A binder for this site on a PAAR motif-containing protein from Burkholderiaceae has to meet two chemical demands at once. The surface, mostly loops beside a short strand, presents aromatic and aliphatic side chains that favor burial, mixed with charges and backbone groups that need new partners once water is displaced.

The target sequence is: MPEKQSNKTAYLFVIQDLRTERGGRVSRVTTKAEYQGMALASVGDTVTYDDGSEATIIDGAGFAASWDGKPYALVGSRLSNGDTITETLQDGCGITVRSGKPVPGLFGPAYVSFSSGSAC

The starting design is a helical minibinder of 90 residues: MSLKLKKKKLKVIKKFEKFIKKVKHKLSKSERRSYEGMIKFLKDDTDFNANAIKIQFELLMKVGLSKKEKKEAQKILDDFEKVKKEEEQQ

Predicted complex (target, then binder):
Amino acid sequence: MPEKQSNKTAYLFVIQDLRTERGGRVSRVTTKAEYQGMALASVGDTVTYDDGSEATIIDGAGFAASWDGKPYALVGSRLSNGDTITETLQDGCGITVRSGKPVPGLFGPAYVSFSSGSAC
Amino acid sequence: MSLKLKKKKLKVIKKFEKFIKKVKHKLSKSERRSYEGMIKFLKDDTDFNANAIKIQFELLMKVGLSKKEKKEAQKILDDFEKVKKEEEQQ
Repeated sequence: MPEKQSNKTAYLFVIQDLRTERGGRVSRVTTKAEYQGMALASVGDTVTYDDGSEATIIDGAGFAASWDGKPYALVGSRLSNGDTITETLQDGCGITVRSGKPVPGLFGPAYVSFSSGSAC
Repeated sequence: MSLKLKKKKLKVIKKFEKFIKKVKHKLSKSERRSYEGMIKFLKDDTDFNANAIKIQFELLMKVGLSKKEKKEAQKILDDFEKVKKEEEQQ
């Protein structure tokens, strides 16, 4: 669960060294954003598993924090296969949302399907 | 949050907004949307933490700014970090 303190809830951005519930690992990051030398993941980025299967990140920060039309992924973001991002190896970078001020698209269907150019 | 700190935050956000408008022609449509969205959410008290602000400025430094523009952007980042540090002490 995201950290909650008083009237604020913090949501951490996810770096490329993320962990998922089912043991997935990020295989391709499309952002140019880095924190501590590691790229930030975004909606549409690919997670791979030991068996060679893949999933994509399907939700994140909404329009509160995005790059190139794609929201940054957060701890708690869901994957297309039902997996969930459970942690990231950093605790210093994210967004803070005040209670009573909803963020449009937070963990919501802001996915842009046009990014289907994954054949590149 | 004190009224004095709130005024300081808005002053820095407005400096940033004016800067983005000045360099808008050097930004792609997606980059404009990213920075304009950031400004809107900062005004609505949806806060980026100091490191998230720094990341967005590091990206801004890569969009082909002149040396003068990079110095201006750095000063605005410094102002953001100063205000964020002050806010964390409240």

All structures here are computed, and every outcome is inferred from them without any measurement. Each round mutates the working design, the best binder so far. Residues belong to the binder unless assigned to the target.

## Round 1: Asn51Trp

Asn51Trp, in helix 3, is predicted to impair binding severely. Asn51 lies against target Tyr35, Gly92 and Cys93, hydrogen bonding to the tyrosine and the glycine backbone. The variant cannot be placed reliably, but an indole probably neither fits this space nor replaces those bonds.

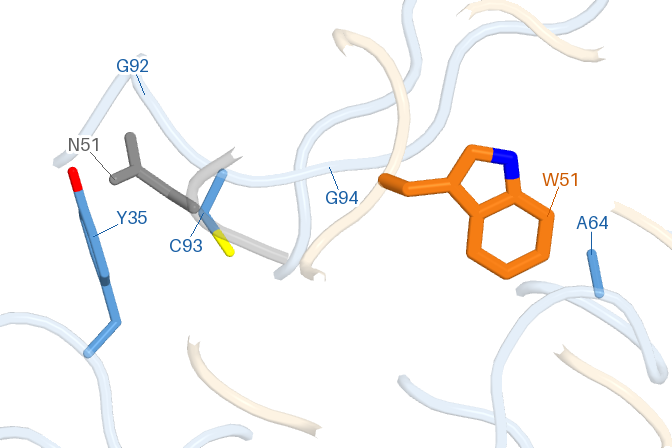
Asn51Trp laid onto the earlier pose near target Tyr35, Gly92 and Cys93, with the old side chain gray, the new one orange and target residues blue. Only one of the repeated predictions is pictured each time, with dashes for its possible hydrogen bonds; the text counts only contacts that most of the models share.

## Round 2: Arg33Gln

Arg33Gln, in helix 2, leaves predicted binding about level and is not kept. Arginine rests on target Phe63, whereas the shorter glutamine only grazes it, which suggests that this packing contributes little.

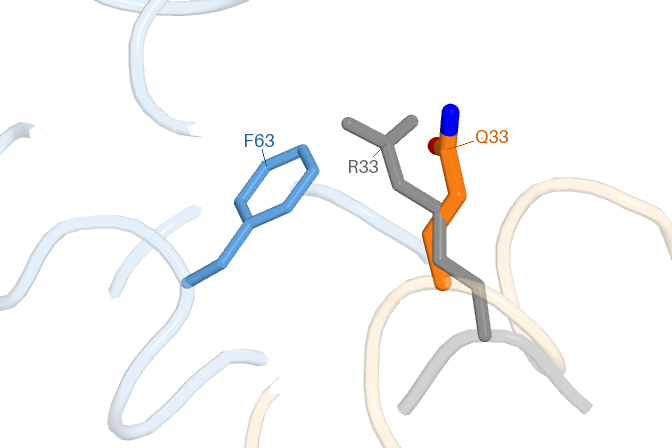
Arg33Gln beside target Phe63.

## Round 3: Gln56Phe

With Gln56Phe in helix 3, the design comes out behind in the prediction. Gln56 hydrogen bonds to target Tyr72, which a phenyl ring cannot do in the same way. That loss is a plausible cause, although the variant's pose is uncertain.

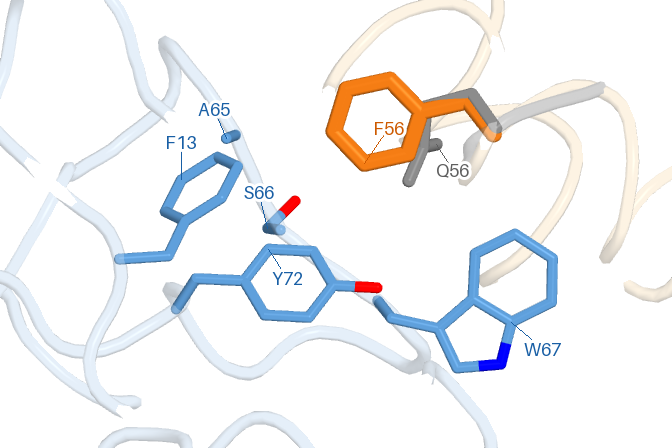
Gln56Phe near target Phe13, Ser66 and Tyr72.

## Round 4: Ser34Trp

Ser34Trp, in helix 2, makes a far poorer predicted binder. The small serine hydrogen bonds to the backbone of target Ser66. No dependable pose emerges with tryptophan, whose bulk may keep the helix from approaching this loop.

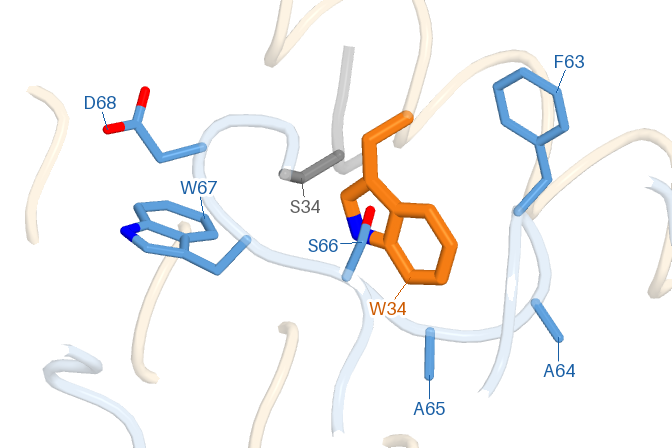
Ser34Trp beside the target loop from Phe63 to Asp68.

## Round 5: Glu31Asp

The prediction hardly moves with Glu31Asp in helix 2, so the starting sequence remains the working design. Both acids lie against target Trp67. Aspartate also sits near the like charge of target Asp68, with no evident net cost.

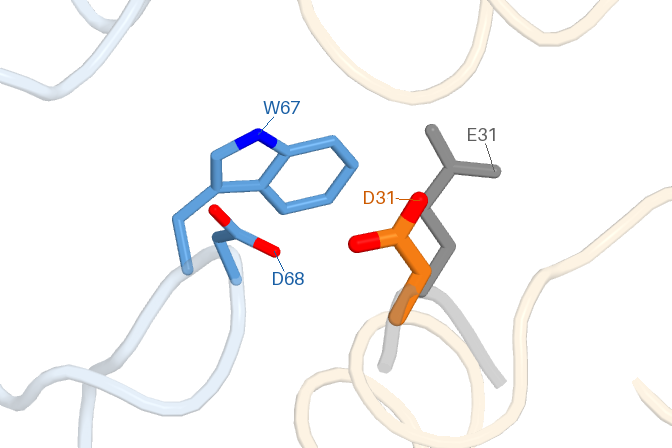
Glu31Asp with target Trp67 and Asp68.

## Round 6: Ile55Val

Ile55Val, in helix 3, is predicted to improve binding and is carried forward. Isoleucine touches target Ala33, Glu34, Tyr35, Leu40 and Cys93, while valine, a carbon shorter, retains only the tyrosine. Reduced contact does not itself explain a gain. The smaller residue may let the helices settle differently, since Ser34 and Gln56 make additional hydrogen bonds to the target in the new working design.

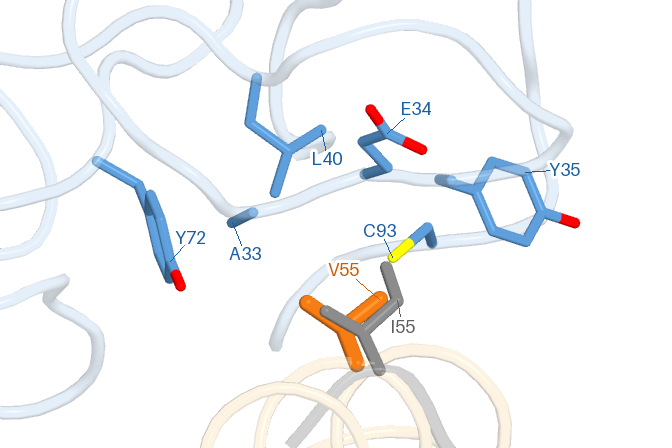
Ile55Val among target Ala33, Glu34, Tyr35, Leu40 and Cys93.

## Round 7: Ser34Thr and Phe48Leu

Ser34Thr together with Phe48Leu, in the loop joining helices 2 and 3, comes out far behind in the prediction. Ser34 bonds to target Ser66 and Gly69, and Phe48 covers target Ala64, Ala65 and Ile95. Both replacements make only glancing contact, and Arg33 leaves target Phe63. The interface seems to loosen broadly, but neither mutation can be blamed alone.

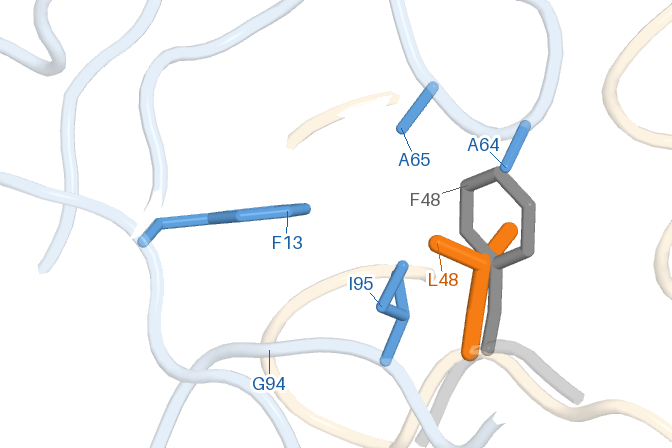
Phe48Leu near target Ala64, Ala65 and Ile95.

## Round 8: Arg33Asp and Gln56Phe

Combining Arg33Asp with Gln56Phe is predicted to impair binding greatly. Asp33 gives up the contact with target Phe63. Phe56 exchanges hydrogen bonds to target Ser66 and Tyr72 for packing against target Phe13, Ala65 and Tyr72. Meanwhile Ala52 loses target Phe13, and Val55 gains target Glu34. The added nonpolar contact seems a poor substitute for the amide's bonds, though aspartate may share responsibility.

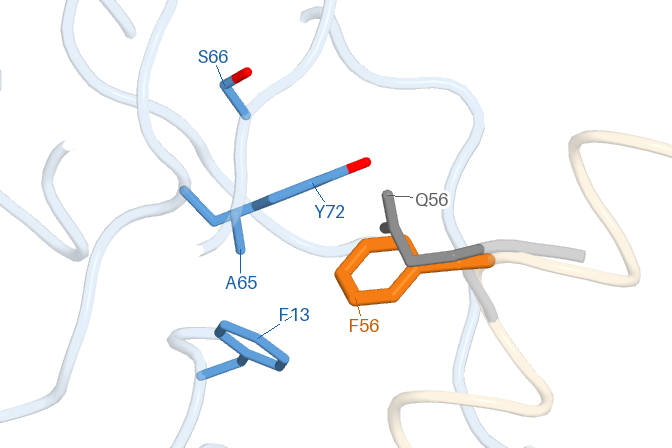
Gln56Phe among target Phe13, Ala65, Ser66 and Tyr72.

## Round 9: Lys40Met and Gln56Val

Lys40Met, in helix 2, paired with Gln56Val gives a poorer predicted binder. Neither residue at position 40 holds a contact, and Val56 loses glutamine's bonds to target Ser66 and Tyr72. A new salt bridge from Asp44 to target Lys101 does not make up the difference. Position 56 is the likelier cause, although it is not isolated here.

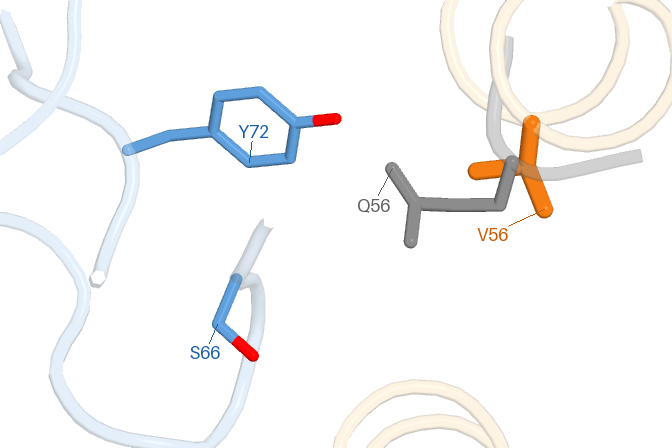
Gln56Val with target Ser66 and Tyr72.

## Round 10: Asn49Arg

The loop mutation Asn49Arg falls far behind in the prediction. Asparagine lies along target Cys93 and Gly94 and bonds to the backbone of target Gly92 and Gly94. Arginine preserves the main-chain pairing with target Gly94, but its side chain bonds to the backbone of target Asp91 instead, and Arg33 loses target Phe63. Arginine is probably too long for the original close-range bonds.

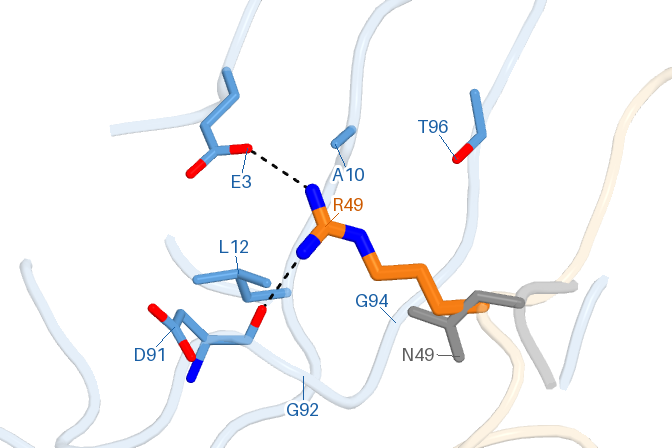
Asn49Arg near target Asp91, Gly92 and Gly94.

## Round 11: Ser34Leu

Ser34Leu is predicted to impair binding sharply. Leucine has no hydroxyl to maintain the bonds to target Ser66 and Gly69, and the resulting complex is too uncertain to interpret. As with tryptophan, a larger, hydrophobic side chain appears ill suited to this polar loop.

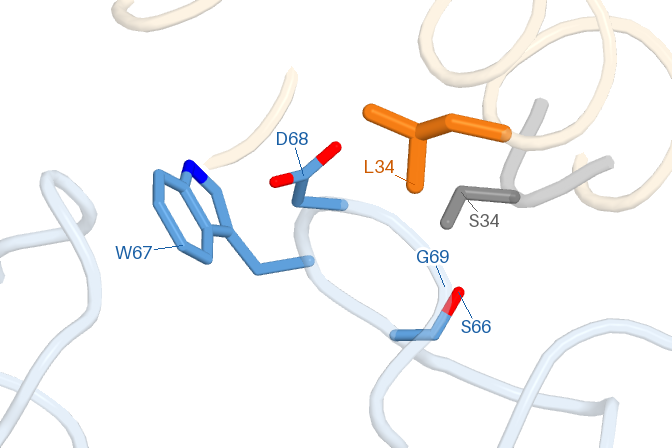
Ser34Leu beside the target loop from Ser66 to Gly69.

## Round 12: Ser30Gly

Ser30Gly, early in helix 2, comes out ahead in the prediction and joins the working design. Serine rests against target Asp68, whereas glycine forms a backbone-to-backbone hydrogen bond with target Gly69. The backbone of Glu31 also gains a bond to target Asp68. Removing the side chain apparently lets the main chain come closer, outweighing glycine's usual cost in a helix.

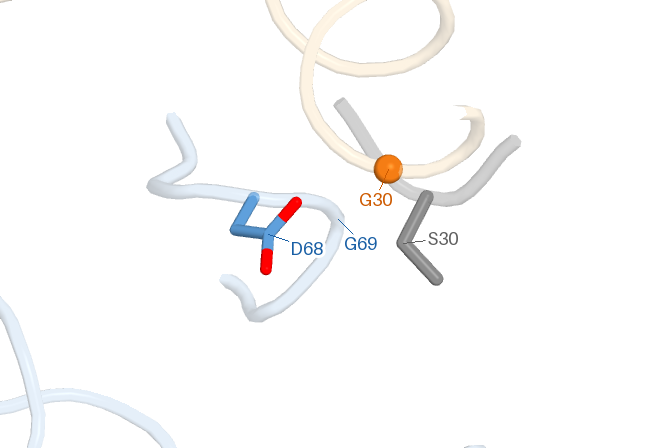
Ser30Gly with target Asp68 and Gly69.

## Round 13: Thr46His and Asn49Ser

The loop mutations Thr46His and Asn49Ser yield a far better predicted binder, and both are kept. Where threonine only skims the surface, histidine fits against target Val97, Arg98, Lys101 and Val103 and bonds to the backbones of that arginine and lysine. Ser49 retains the hydrogen bonds to target Gly92 and Gly94, with less packing than asparagine.

Nearby, Phe41 shifts from target Phe63 and Pro104 to target Ile95 and Val97, and the Asp45 backbone gains a bond to target Arg98. Imidazole offers both a flat face and polar nitrogens, making it an attractive explanation, but the gain belongs to the pair.

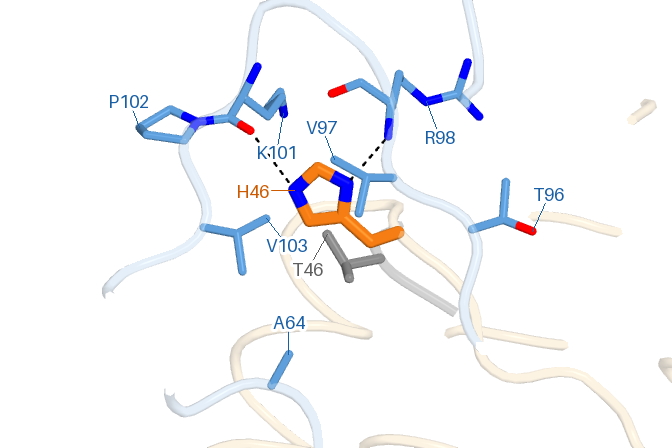
Thr46His among target Val97, Arg98, Lys101 and Val103.

## Round 14: Glu58Tyr

Glu58Tyr, in helix 3, makes no appreciable difference to predicted binding and is set aside. Glutamate only brushes target Glu34 and tyrosine finds no lasting partner, as expected of a peripheral position.

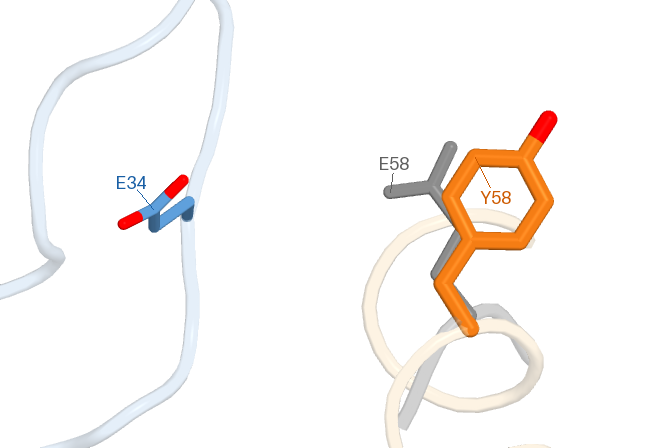
Glu58Tyr near target Glu34.

## Round 15: Phe48Gln

Phe48Gln comes out about even in the prediction, and phenylalanine stays. The ring's packing against target Ala64, Ala65 and Ile95 gives way to a hydrogen bond with the backbone of target Ala64. One interaction may compensate for the other, so an aromatic ring appears dispensable in this background.

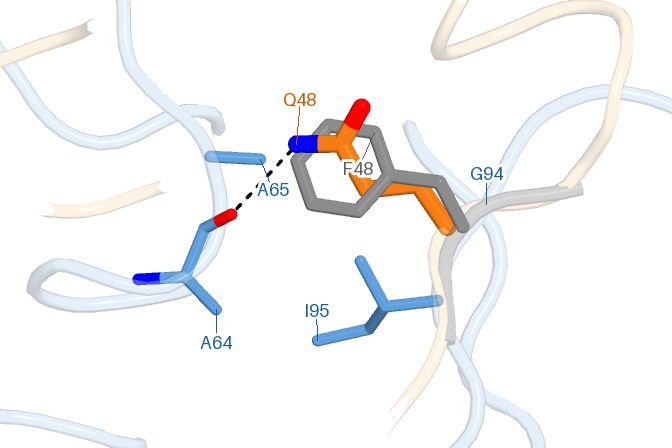
Phe48Gln beside target Ala64, Ala65 and Ile95.

## Round 16: Arg33Lys

Predicted binding is essentially unchanged by Arg33Lys, which is not adopted. Lysine lies against target Phe63, which arginine now scarcely reaches. As in round 2, this contact seems to matter little.

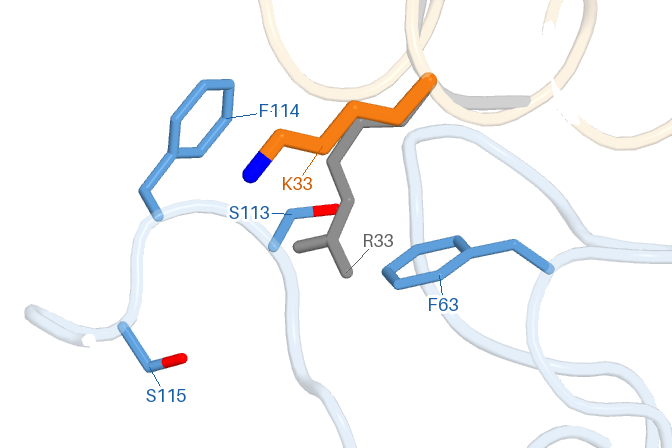
Arg33Lys with target Phe63 and Phe114.

## Round 17: Ser34Thr

On its own, Ser34Thr is about neutral in the prediction, and serine is retained. Threonine keeps hydrogen bonds to target Ser66 and the backbone of target Asp68 and Gly69, losing the one to the target Ser66 backbone. This tolerance casts suspicion on leucine, or the combination, in round 7, although the working design has changed since then.

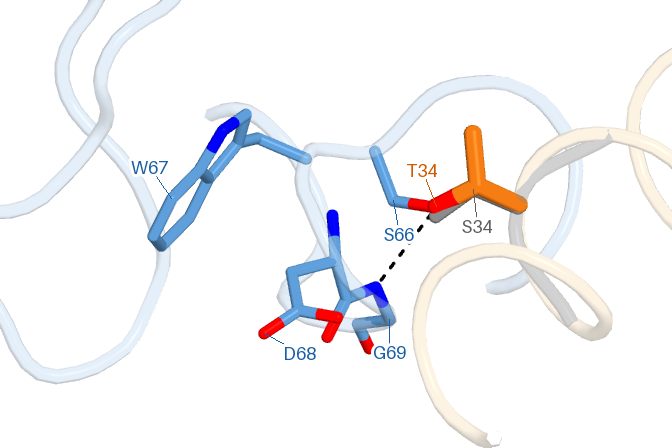
Ser34Thr beside target Ser66, Asp68 and Gly69.

## The resulting design and what the target favors

The best design carries Ser30Gly, Thr46His, Asn49Ser and Ile55Val, and is a far better predicted binder than the start, with a confidently modelled interface: MSLKLKKKKLKVIKKFEKFIKKVKHKLSKGERRSYEGMIKFLKDDHDFSANAIKVQFELLMKVGLSKKEKKEAQKILDDFEKVKKEEEQQ

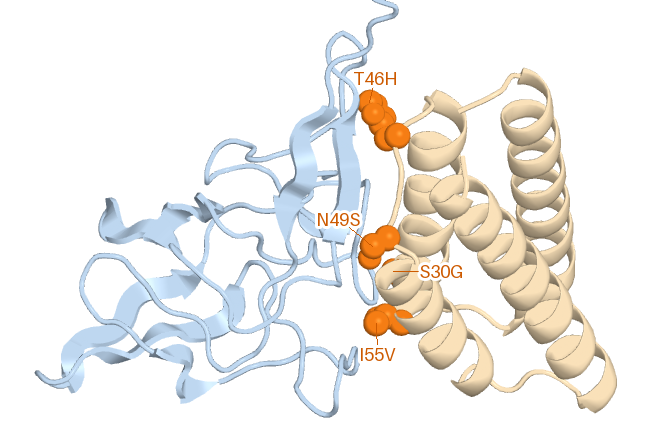
The whole complex, with the target pale blue, the binder pale orange and side chains that differ from the start as orange spheres.

The predictions favor a binder that hydrogen bonds to the target's backbone at close range. Along the target strand, the main chains of Asp47 and Ser49 pair with target Thr96 and Gly94, supported by nonpolar packing from Phe41 and a salt bridge from Asp45 to target Arg98. Histidine at 46 with serine at 49 is the favored combination. Against the target loop from Ser66 to Gly69, the preference is for glycine at 30 and a small hydroxyl residue at 34. In helix 3, amides at 51 and 56 suit target Tyr35 and Tyr72, and valine is preferred to isoleucine at 55.

Positions 31, 33 and 58 tolerate the single mutations tried, and 48 accepts phenylalanine or glutamine, with leucine in doubt. The predictions argue against bulky hydrophobic residues at 34 and 51, a long arginine at 49, and nonpolar replacements at 56, all of which sacrifice side-chain hydrogen bonds to the target.